Designing a nanobody against a bacterial DUF4325 protein

The surface this nanobody covers on its target, a bacterial DUF4325 domain-containing protein, is made mostly of loops, with a little helix alongside. It mixes exposed backbone with aromatic, aliphatic and acidic side chains. Every complex described here is a computed model, and every binding outcome is a prediction drawn from those models, not a measurement.

The target sequence is: MEISILENFSEYPGLRHCKISDKSGEEFYHSVLNEKFYEVFSNDEKLIVDLDNTGGYASSFLDEAFGNLVFDFTLEKVKNKIEIISTQEPHWKDMILDKTFKEWENRRLQKVNPVVTLTHKPWYRLVENNLIKDVWESPVVV

The starting nanobody, numbered sequentially along its chain, is: QVQLVESGGGLVQAEGSLRLSCLVSGDIFSFEVAGWYRQAPGKQREFVARITDSGSTFYADSVRGRFTISKDNSKKTLYLQMGSLQPEDTAVYYCRLLSDNDYWGQGTQVTVSS

Modelled complex:
């Protein structure tokens, strides 16, 4: 399965959280990426995410989106099922696979829950080898 | 705080040229993305051009070869040189700075008459 940020989300991706900007990494994860990854989770298919041809990225956008993916599905389940295309800016692929995945797997193991800044529809998380759809985090109060 | 002020829009004949400027006011001229976007009536806002802090440039296919983005760090200013303008380039053009916040200007109207 292939998705792109351009066609499936936005031409102008924003920052980390919905509270800070429109078209945030938080929004992308909860509205697109989580469900799309669920759709390939139980089969032989990979999820291909194409980053090219947008108006560019803040590092925090990508870190939030793909970090949450590792938090909810574990690094073990994610690393061999996701493929990142970033031919215009190859360093994004490197950052996601080498830095974001490592840091968020550590965050998961330390049980430091993700932050959400808006209420989202229920999303999938792997709990003791079961995929459960729930509202896992409530928005933080400022 | 940071504010973006666009200038240089207006009415121009087809095949004409305009230069848009975006002055970044405030203490910060540091960004991951600086760029121009446009929105025609009844359409979604679309990417036009962007420049990285290191000076790398990227363009939408519809403007490649006709538009040139540049910046002047000392003046805290982003530019869009628009050439060979066509009626389909008519839109409100927005300056954007993606940094500690997602900053957008108020927009400047570009109208290209046939």
């Amino acid at each position: 399965m292939e998705i792109s940020i351009l066609e499936n989300f936005s031409e102008y991706p924003g920052l980390r959280h919905c509270k800070i900007s429109d078209k945030s990494g938080e929004e992308f994860y909860h509205s697109v990426l989580n469900e799309k990854f669920y759709e390939v989770f139980s089969n032989d298919e990979k999820l291909i995410v194409d980053l090219d041809n947008t108006g560019g990225y803040a590092s925090s956008f990508l870190d939030e989106a793909f970090g949450n993916l590792v938090f909810d599905f574990t690094l073990e389940k994610v690393k061999n099922k996701i493929e990142i295309i970033s031919t215009q800016e190859p360093h994004w692929k490197d950052m996601i696979l080498d830095k974001t995945f490592k840091e968020w797997e550590n965050r998961r193991l330390q049980k430091v829950n993700p932050v959400v800044t808006l209420t989202h529809k229920p999303w999938y998380r792997l709990v003791e080898n079961n995929l459960i759809k729930d509202v896992w985090e409530s928005p933080v109060v400022v | 705080q940071v504010q973006l002020v666009e200038s240089g829009g207006g009415l121009v004949q087809a095949e004409g040229s305009l230069r848009l400027s975006c002055l970044v006011s405030g203490d910060i001229f540091s960004f991951e993305v600086a760029g121009w976007y446009r929105q025609a009536p009844g359409k979604q806002r679309e990417f036009v051009a962007r420049i990285t802090d290191s000076g790398s440039t990227f363009y939408a296919d519809s403007v490649r070869g006709r538009f040139t983005i540049s910046k002047d760090n000392s003046k805290k200013t982003l530019y869009l040189q628009m050439g060979s303008l066509q009626p389909e380039d008519t839109a409100v053009y927005y300056c954007r700075l993606l940094s500690d916040n997602d900053y957008w200007g108020q927009g400047t109207q570009v109208t290209v008459s046939s």

At the start, the binder's CDR1 residues Glu32 and Val33 lie along target Gly56 to Ser59. In CDR2, Arg50 and Phe58 meet target Glu89, while CDR3 covers target Tyr12 to Leu15. Framework residues Tyr37, Phe47 and Trp104 add contacts around target Glu11, Tyr12 and Gly55. Each variant is made from the best design so far, the incumbent, and compared with it.

R50T/D102E ranks better and becomes the incumbent. In CDR2, Arg50 had lain against target Gly55 and Gly56 and formed a salt bridge with Glu89. The smaller Thr50 gives up that bridge and hydrogen bonds to the Gly55 backbone. In CDR3, Asp102 had touched target Leu15, whereas the longer Glu102 hydrogen bonds to Ser21. Either replacement could account for the gain.

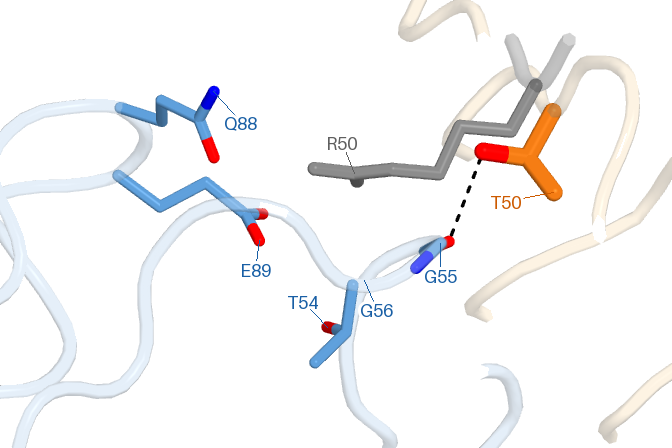
R50T near target Gly55, Gly56 and Glu89, with the old side chain in gray, the new one in orange and target residues in blue. These views use one predicted model apiece and draw its polar contacts as dashes; the description keeps to bonds found in a majority of the models.

F58Q/L98P scores far below the incumbent. Binder Phe58 had rested on target Gln88 and Glu89, and Leu98 in CDR3 on target Gly14 and Leu15. The variant has no reliable modelled placement, so its contacts are unknown. Lost packing or proline's constraint on the loop could be responsible.

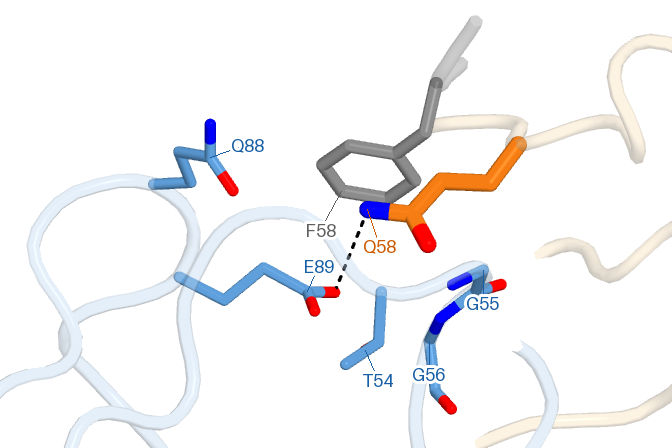
F58Q beside target Gln88 and Glu89.

With E32N, computed binding goes down sharply. Binder Glu32 hydrogen bonds to both the backbone and the side chain of target Ser59, a helix residue. Asn32 still touches target Ala58 but loses those bonds, probably because it is shorter and uncharged. Binder Glu102 also shifts its hydrogen bond from target Ser21 to the Asp22 backbone.

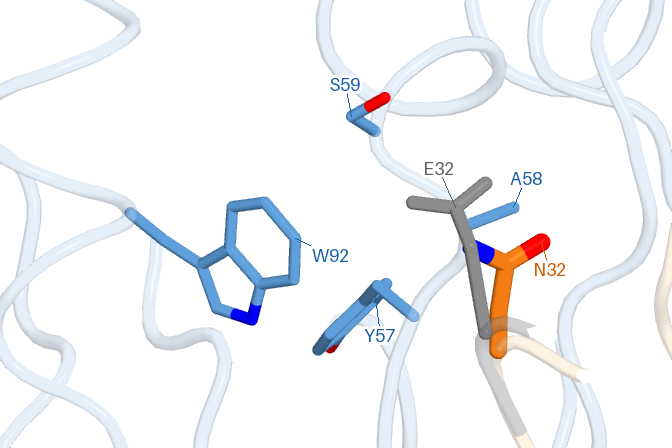
E32N beside target Ala58 and Ser59.

F58K/R96I ranks far worse, and no dependable complex emerges. Besides removing the ring at binder position 58, it takes away Arg96 in CDR3, which lies against target Tyr12 and hydrogen bonds to the backbone of Tyr12 and Pro13. An isoleucine side chain cannot make such bonds, though the two replacements cannot be judged separately here.

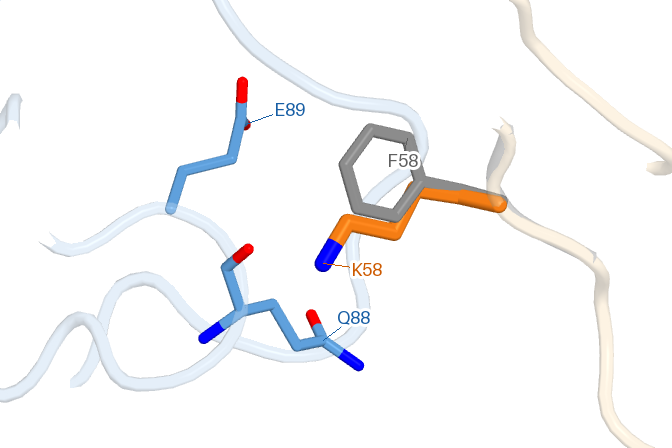
F58K, overlaid on the earlier design's pose, near target Gln88 and Glu89.

The predicted effect of V33R is positive, and it is carried forward. In CDR1, Val33 had only leaned on target Tyr57. Arg33 hydrogen bonds to the backbone of target Gly55 and Tyr57, lies against Gly56 and forms a salt bridge with Glu89. That acid regains the positive partner it lost with R50T, which plausibly outweighs the packing that binder Phe58 and Leu98 give up.

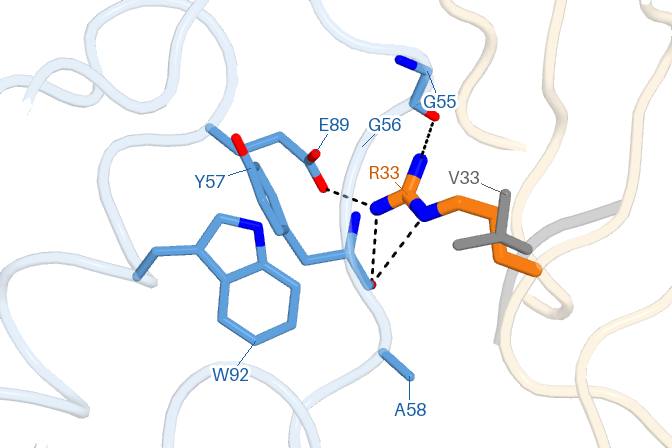
V33R among target Gly55, Gly56, Tyr57 and Glu89.

R33N/E102D is inferior by the score. Binder Asn33 keeps a hydrogen bond to the target's Gly55 backbone but loses Gly56, Tyr57 and the Glu89 salt bridge. Binder Asp102 still bonds to target Ser21 and picks up Leu15, while dropping a bond that Glu102 makes to the Asp22 backbone in this incumbent. The lost arginine looks the likelier cause, but is not isolated.

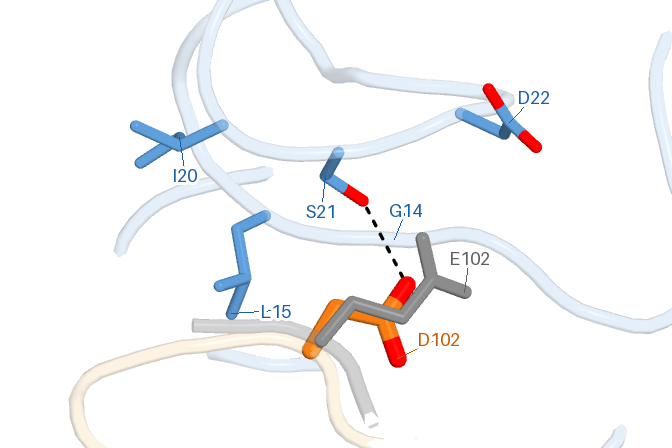
E102D near target Leu15, Ser21 and Asp22.

R96Y scores far below the incumbent. The binder can no longer be placed with confidence, and this time position 96 is the only change. Arginine's flexible, donor-rich side chain suits the backbone of target Tyr12 and Pro13, and a rigid ring with a hydroxyl probably cannot reproduce that hydrogen bonding.

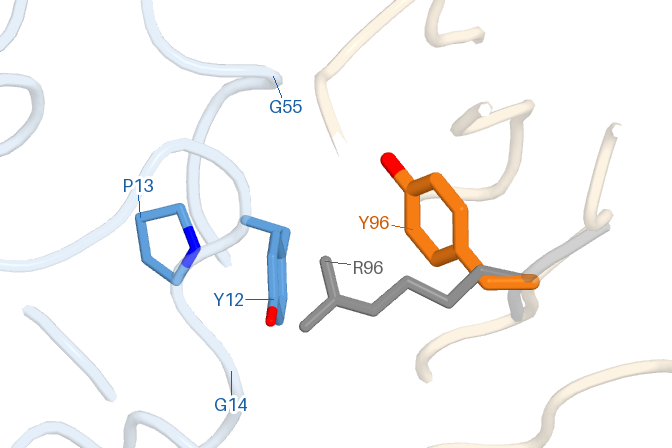
R96Y, overlaid on the earlier design's pose, beside target Tyr12 and Pro13.

E32V sends computed binding steeply down and leaves the pose uncertain. Binder Glu32 had fitted against target Ala58 and Ser59 while hydrogen bonding to the latter. Valine is short and nonpolar, so the result again suggests that Ser59 needs an acceptor within reach.

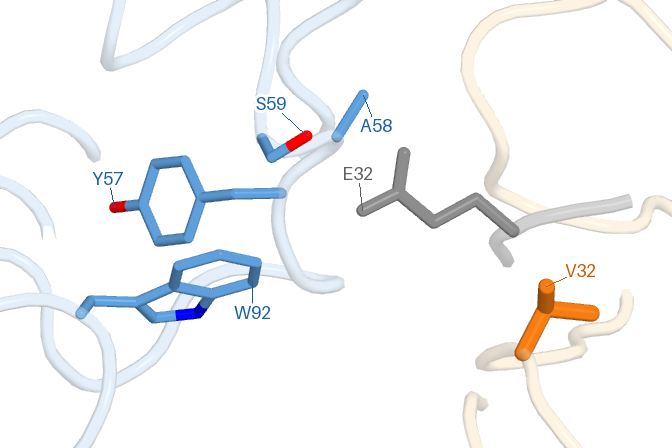
E32V near target Tyr57, Ala58 and Ser59.

F58L is superior by the score and joins the incumbent. In CDR2, Leu58 sits against target Glu89 just as Phe58 did, and binder Arg33 loses its hydrogen bond to the target's Gly55 backbone. The ring appears dispensable, but these contacts do not explain the improvement.

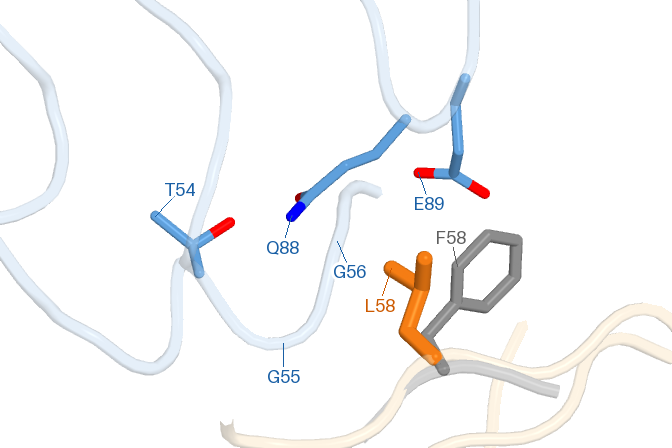
F58L next to target Gln88 and Glu89.

L98V ranks worse. Both side chains at this CDR3 position touch target Leu15, so no lost partner accounts for the drop. Valine is shorter and branches closer to the backbone, and it may simply make a less snug hydrophobic fit.

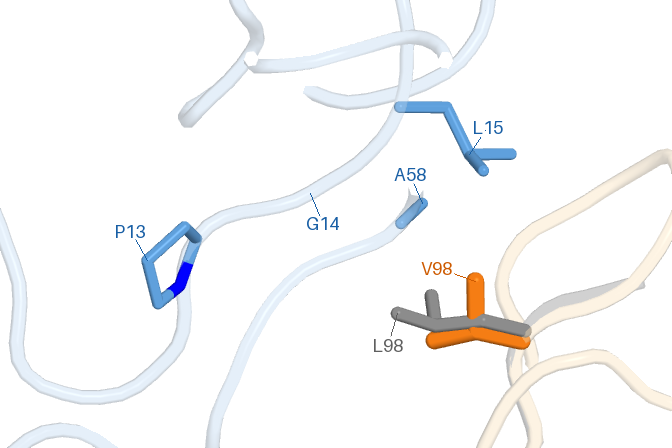
L98V near target Gly14, Leu15 and Ala58.

R96Y, now made on the incumbent carrying Leu58, again has a strongly negative predicted effect. As before, replacing the arginine that bonds to the backbone of target Tyr12 and Pro13 leaves no trustworthy pose. The gain in CDR2 does not compensate.

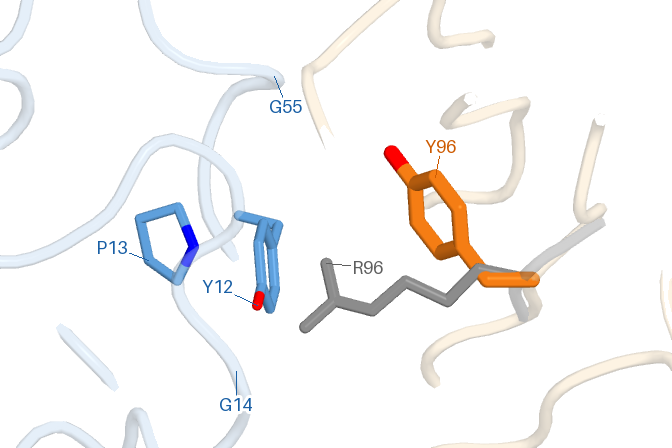
R96Y, superimposed on the earlier design's pose, near target Tyr12, Pro13 and Gly14.

Computed binding goes down with R33V. Restoring the binder's original valine removes the salt bridge to target Glu89, the hydrogen bond to the Tyr57 backbone and the contact with Gly56. Val33 only grazes target Gly55 and Tyr57, which supports the idea that arginine's length and charge both help here.

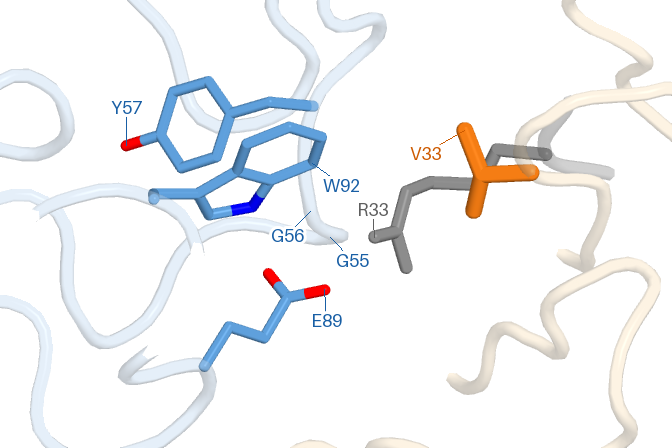
R33V among target Gly55, Tyr57 and Glu89.

E32Q scores below the incumbent. Binder Gln32 keeps the contact with target Ala58 and the hydrogen bond to the Ser59 backbone, but loses the bond to the serine's side chain. New contacts elsewhere, including a backbone hydrogen bond between binder Glu102 and target Ile20, do not make up the difference. Glutamine has glutamate's length without its charge, and its milder penalty than asparagine or valine suggests that both properties matter.

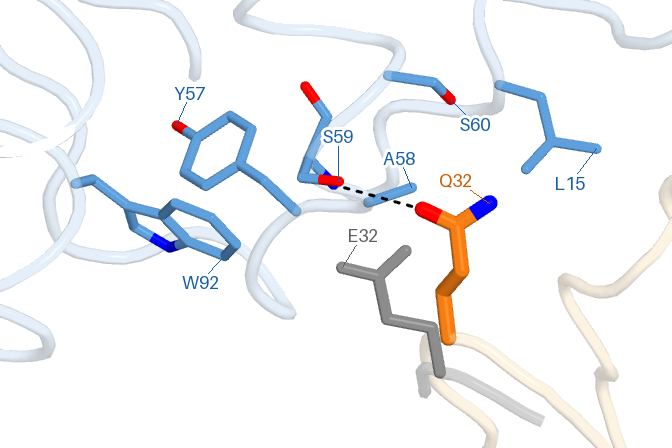
E32Q beside target Ala58, Ser59 and Ser60.

R33P ranks far worse, with no credible binding pose. Like valine, proline cannot replace the bonds from binder Arg33 to target Tyr57 and Glu89. It also restricts the backbone and removes an amide hydrogen, so distortion of CDR1 may explain the larger loss.

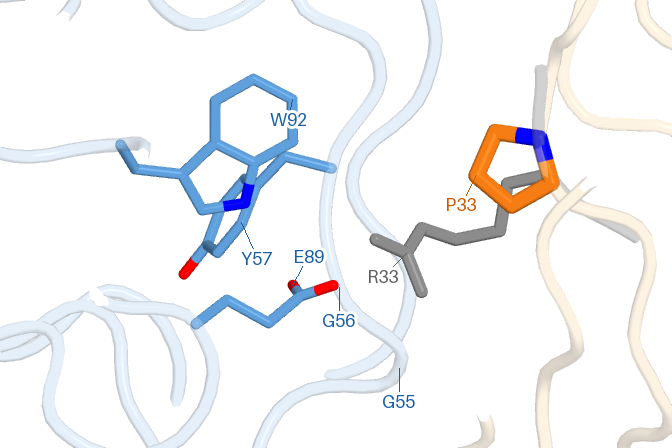
R33P, overlaid on the earlier design's pose, near target Gly56, Tyr57 and Glu89.

For L98I/D100G, the predicted effect is negative. In CDR3, Ile98 still meets target Leu15, and position 100 only brushes that leucine as either aspartate or glycine. However, binder Arg96 loses its hydrogen bond to the target's Tyr12 backbone. Different branching at 98 or extra flexibility at 100 could have shifted the loop.

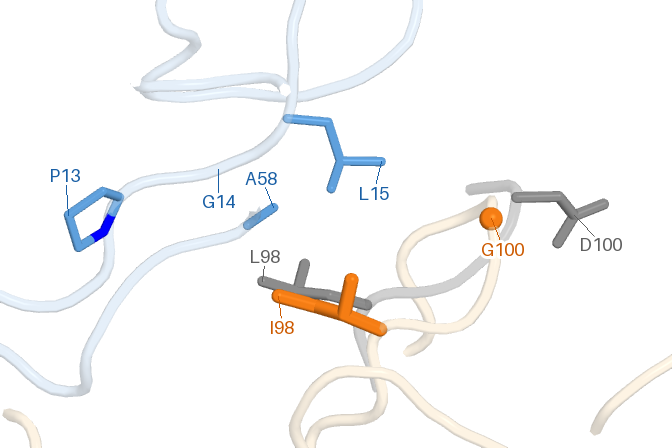
L98I/D100G near target Pro13, Gly14 and Leu15.

N101L ranks about the same, so the incumbent stays. In CDR3, Asn101 makes only glancing contact with target Leu15 and Ile20. Leu101 settles against Ile20, and binder Glu102 gains contacts with target Ser21 and Asp22. The added contacts bring no clear predicted benefit.

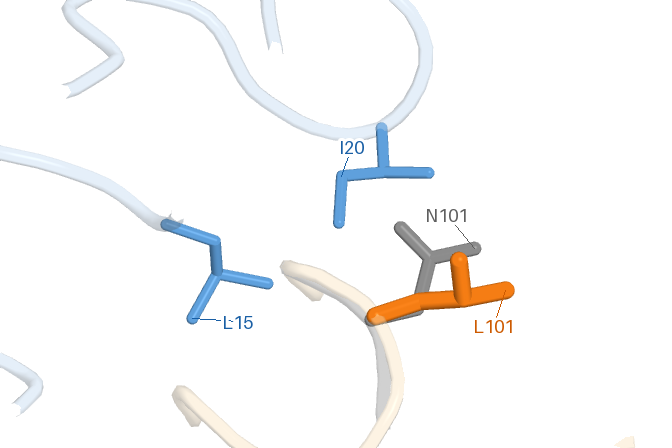
N101L beside target Leu15 and Ile20.

T50R scores far below the incumbent. Binder Arg50 recovers its salt bridge with target Glu89 but loses threonine's hydrogen bond to the Gly55 backbone. Binder Leu58 moves from target Glu89 to Gln88, and binder Glu32 loses its packing against target Ser59. With Arg33 already engaging Glu89, a second arginine may crowd the site. This favors threonine in the present setting, though it does not settle which half of R50T/D102E produced the earlier gain.

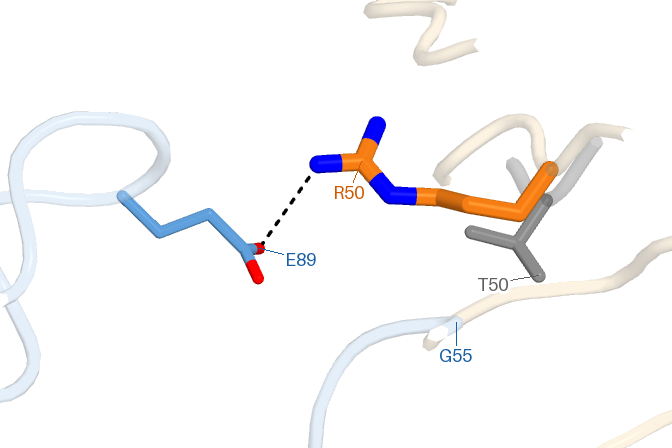
T50R near target Gly55 and Glu89.

The best design overall carries V33R/R50T/F58L/D102E. It ranks far better than the starting nanobody, and its interface is predicted with confidence.

Its sequence is: QVQLVESGGGLVQAEGSLRLSCLVSGDIFSFERAGWYRQAPGKQREFVATITDSGSTLYADSVRGRFTISKDNSKKTLYLQMGSLQPEDTAVYYCRLLSDNEYWGQGTQVTVSS

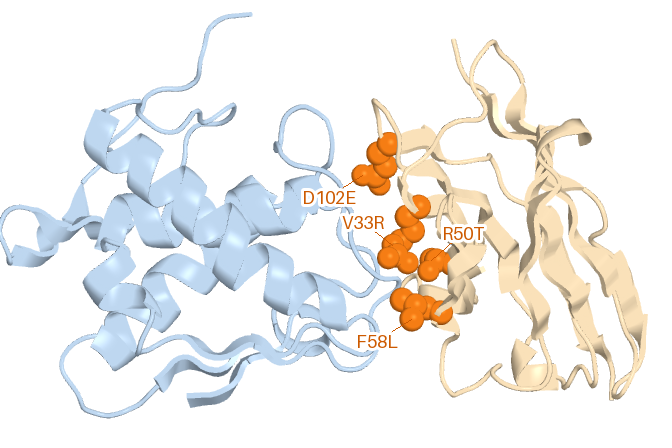
The final complex, with the target in pale blue, the binder in pale orange and the side chains that differ from the start as orange spheres.

The predictions favor a binder that hydrogen bonds to this target's exposed backbone with side chains of suitable reach. Binder position 32 prefers glutamate for target Ser59, and position 96 prefers arginine for target Tyr12 and Pro13. Arginine at binder position 33 links the target's Tyr57 backbone and Glu89, and does best with a small, polar threonine at 50 facing target Gly55. Leucines at binder positions 58 and 98 supply packing against target Glu89 and Leu15. Binder Glu102 reaches target Ser21, though it is never tested alone. The framework's Tyr37, Arg45, Phe47 and Trp104, which are never varied, cover the region around target Glu11 and Tyr12.

The predictions argue against shortening or neutralizing binder Glu32, replacing Arg96 or Arg33, adding a second arginine at 50, and shrinking Leu98 to valine. Proline in the contacting loops also looks risky, while extra hydrophobic bulk at 101 offers no evident predicted gain.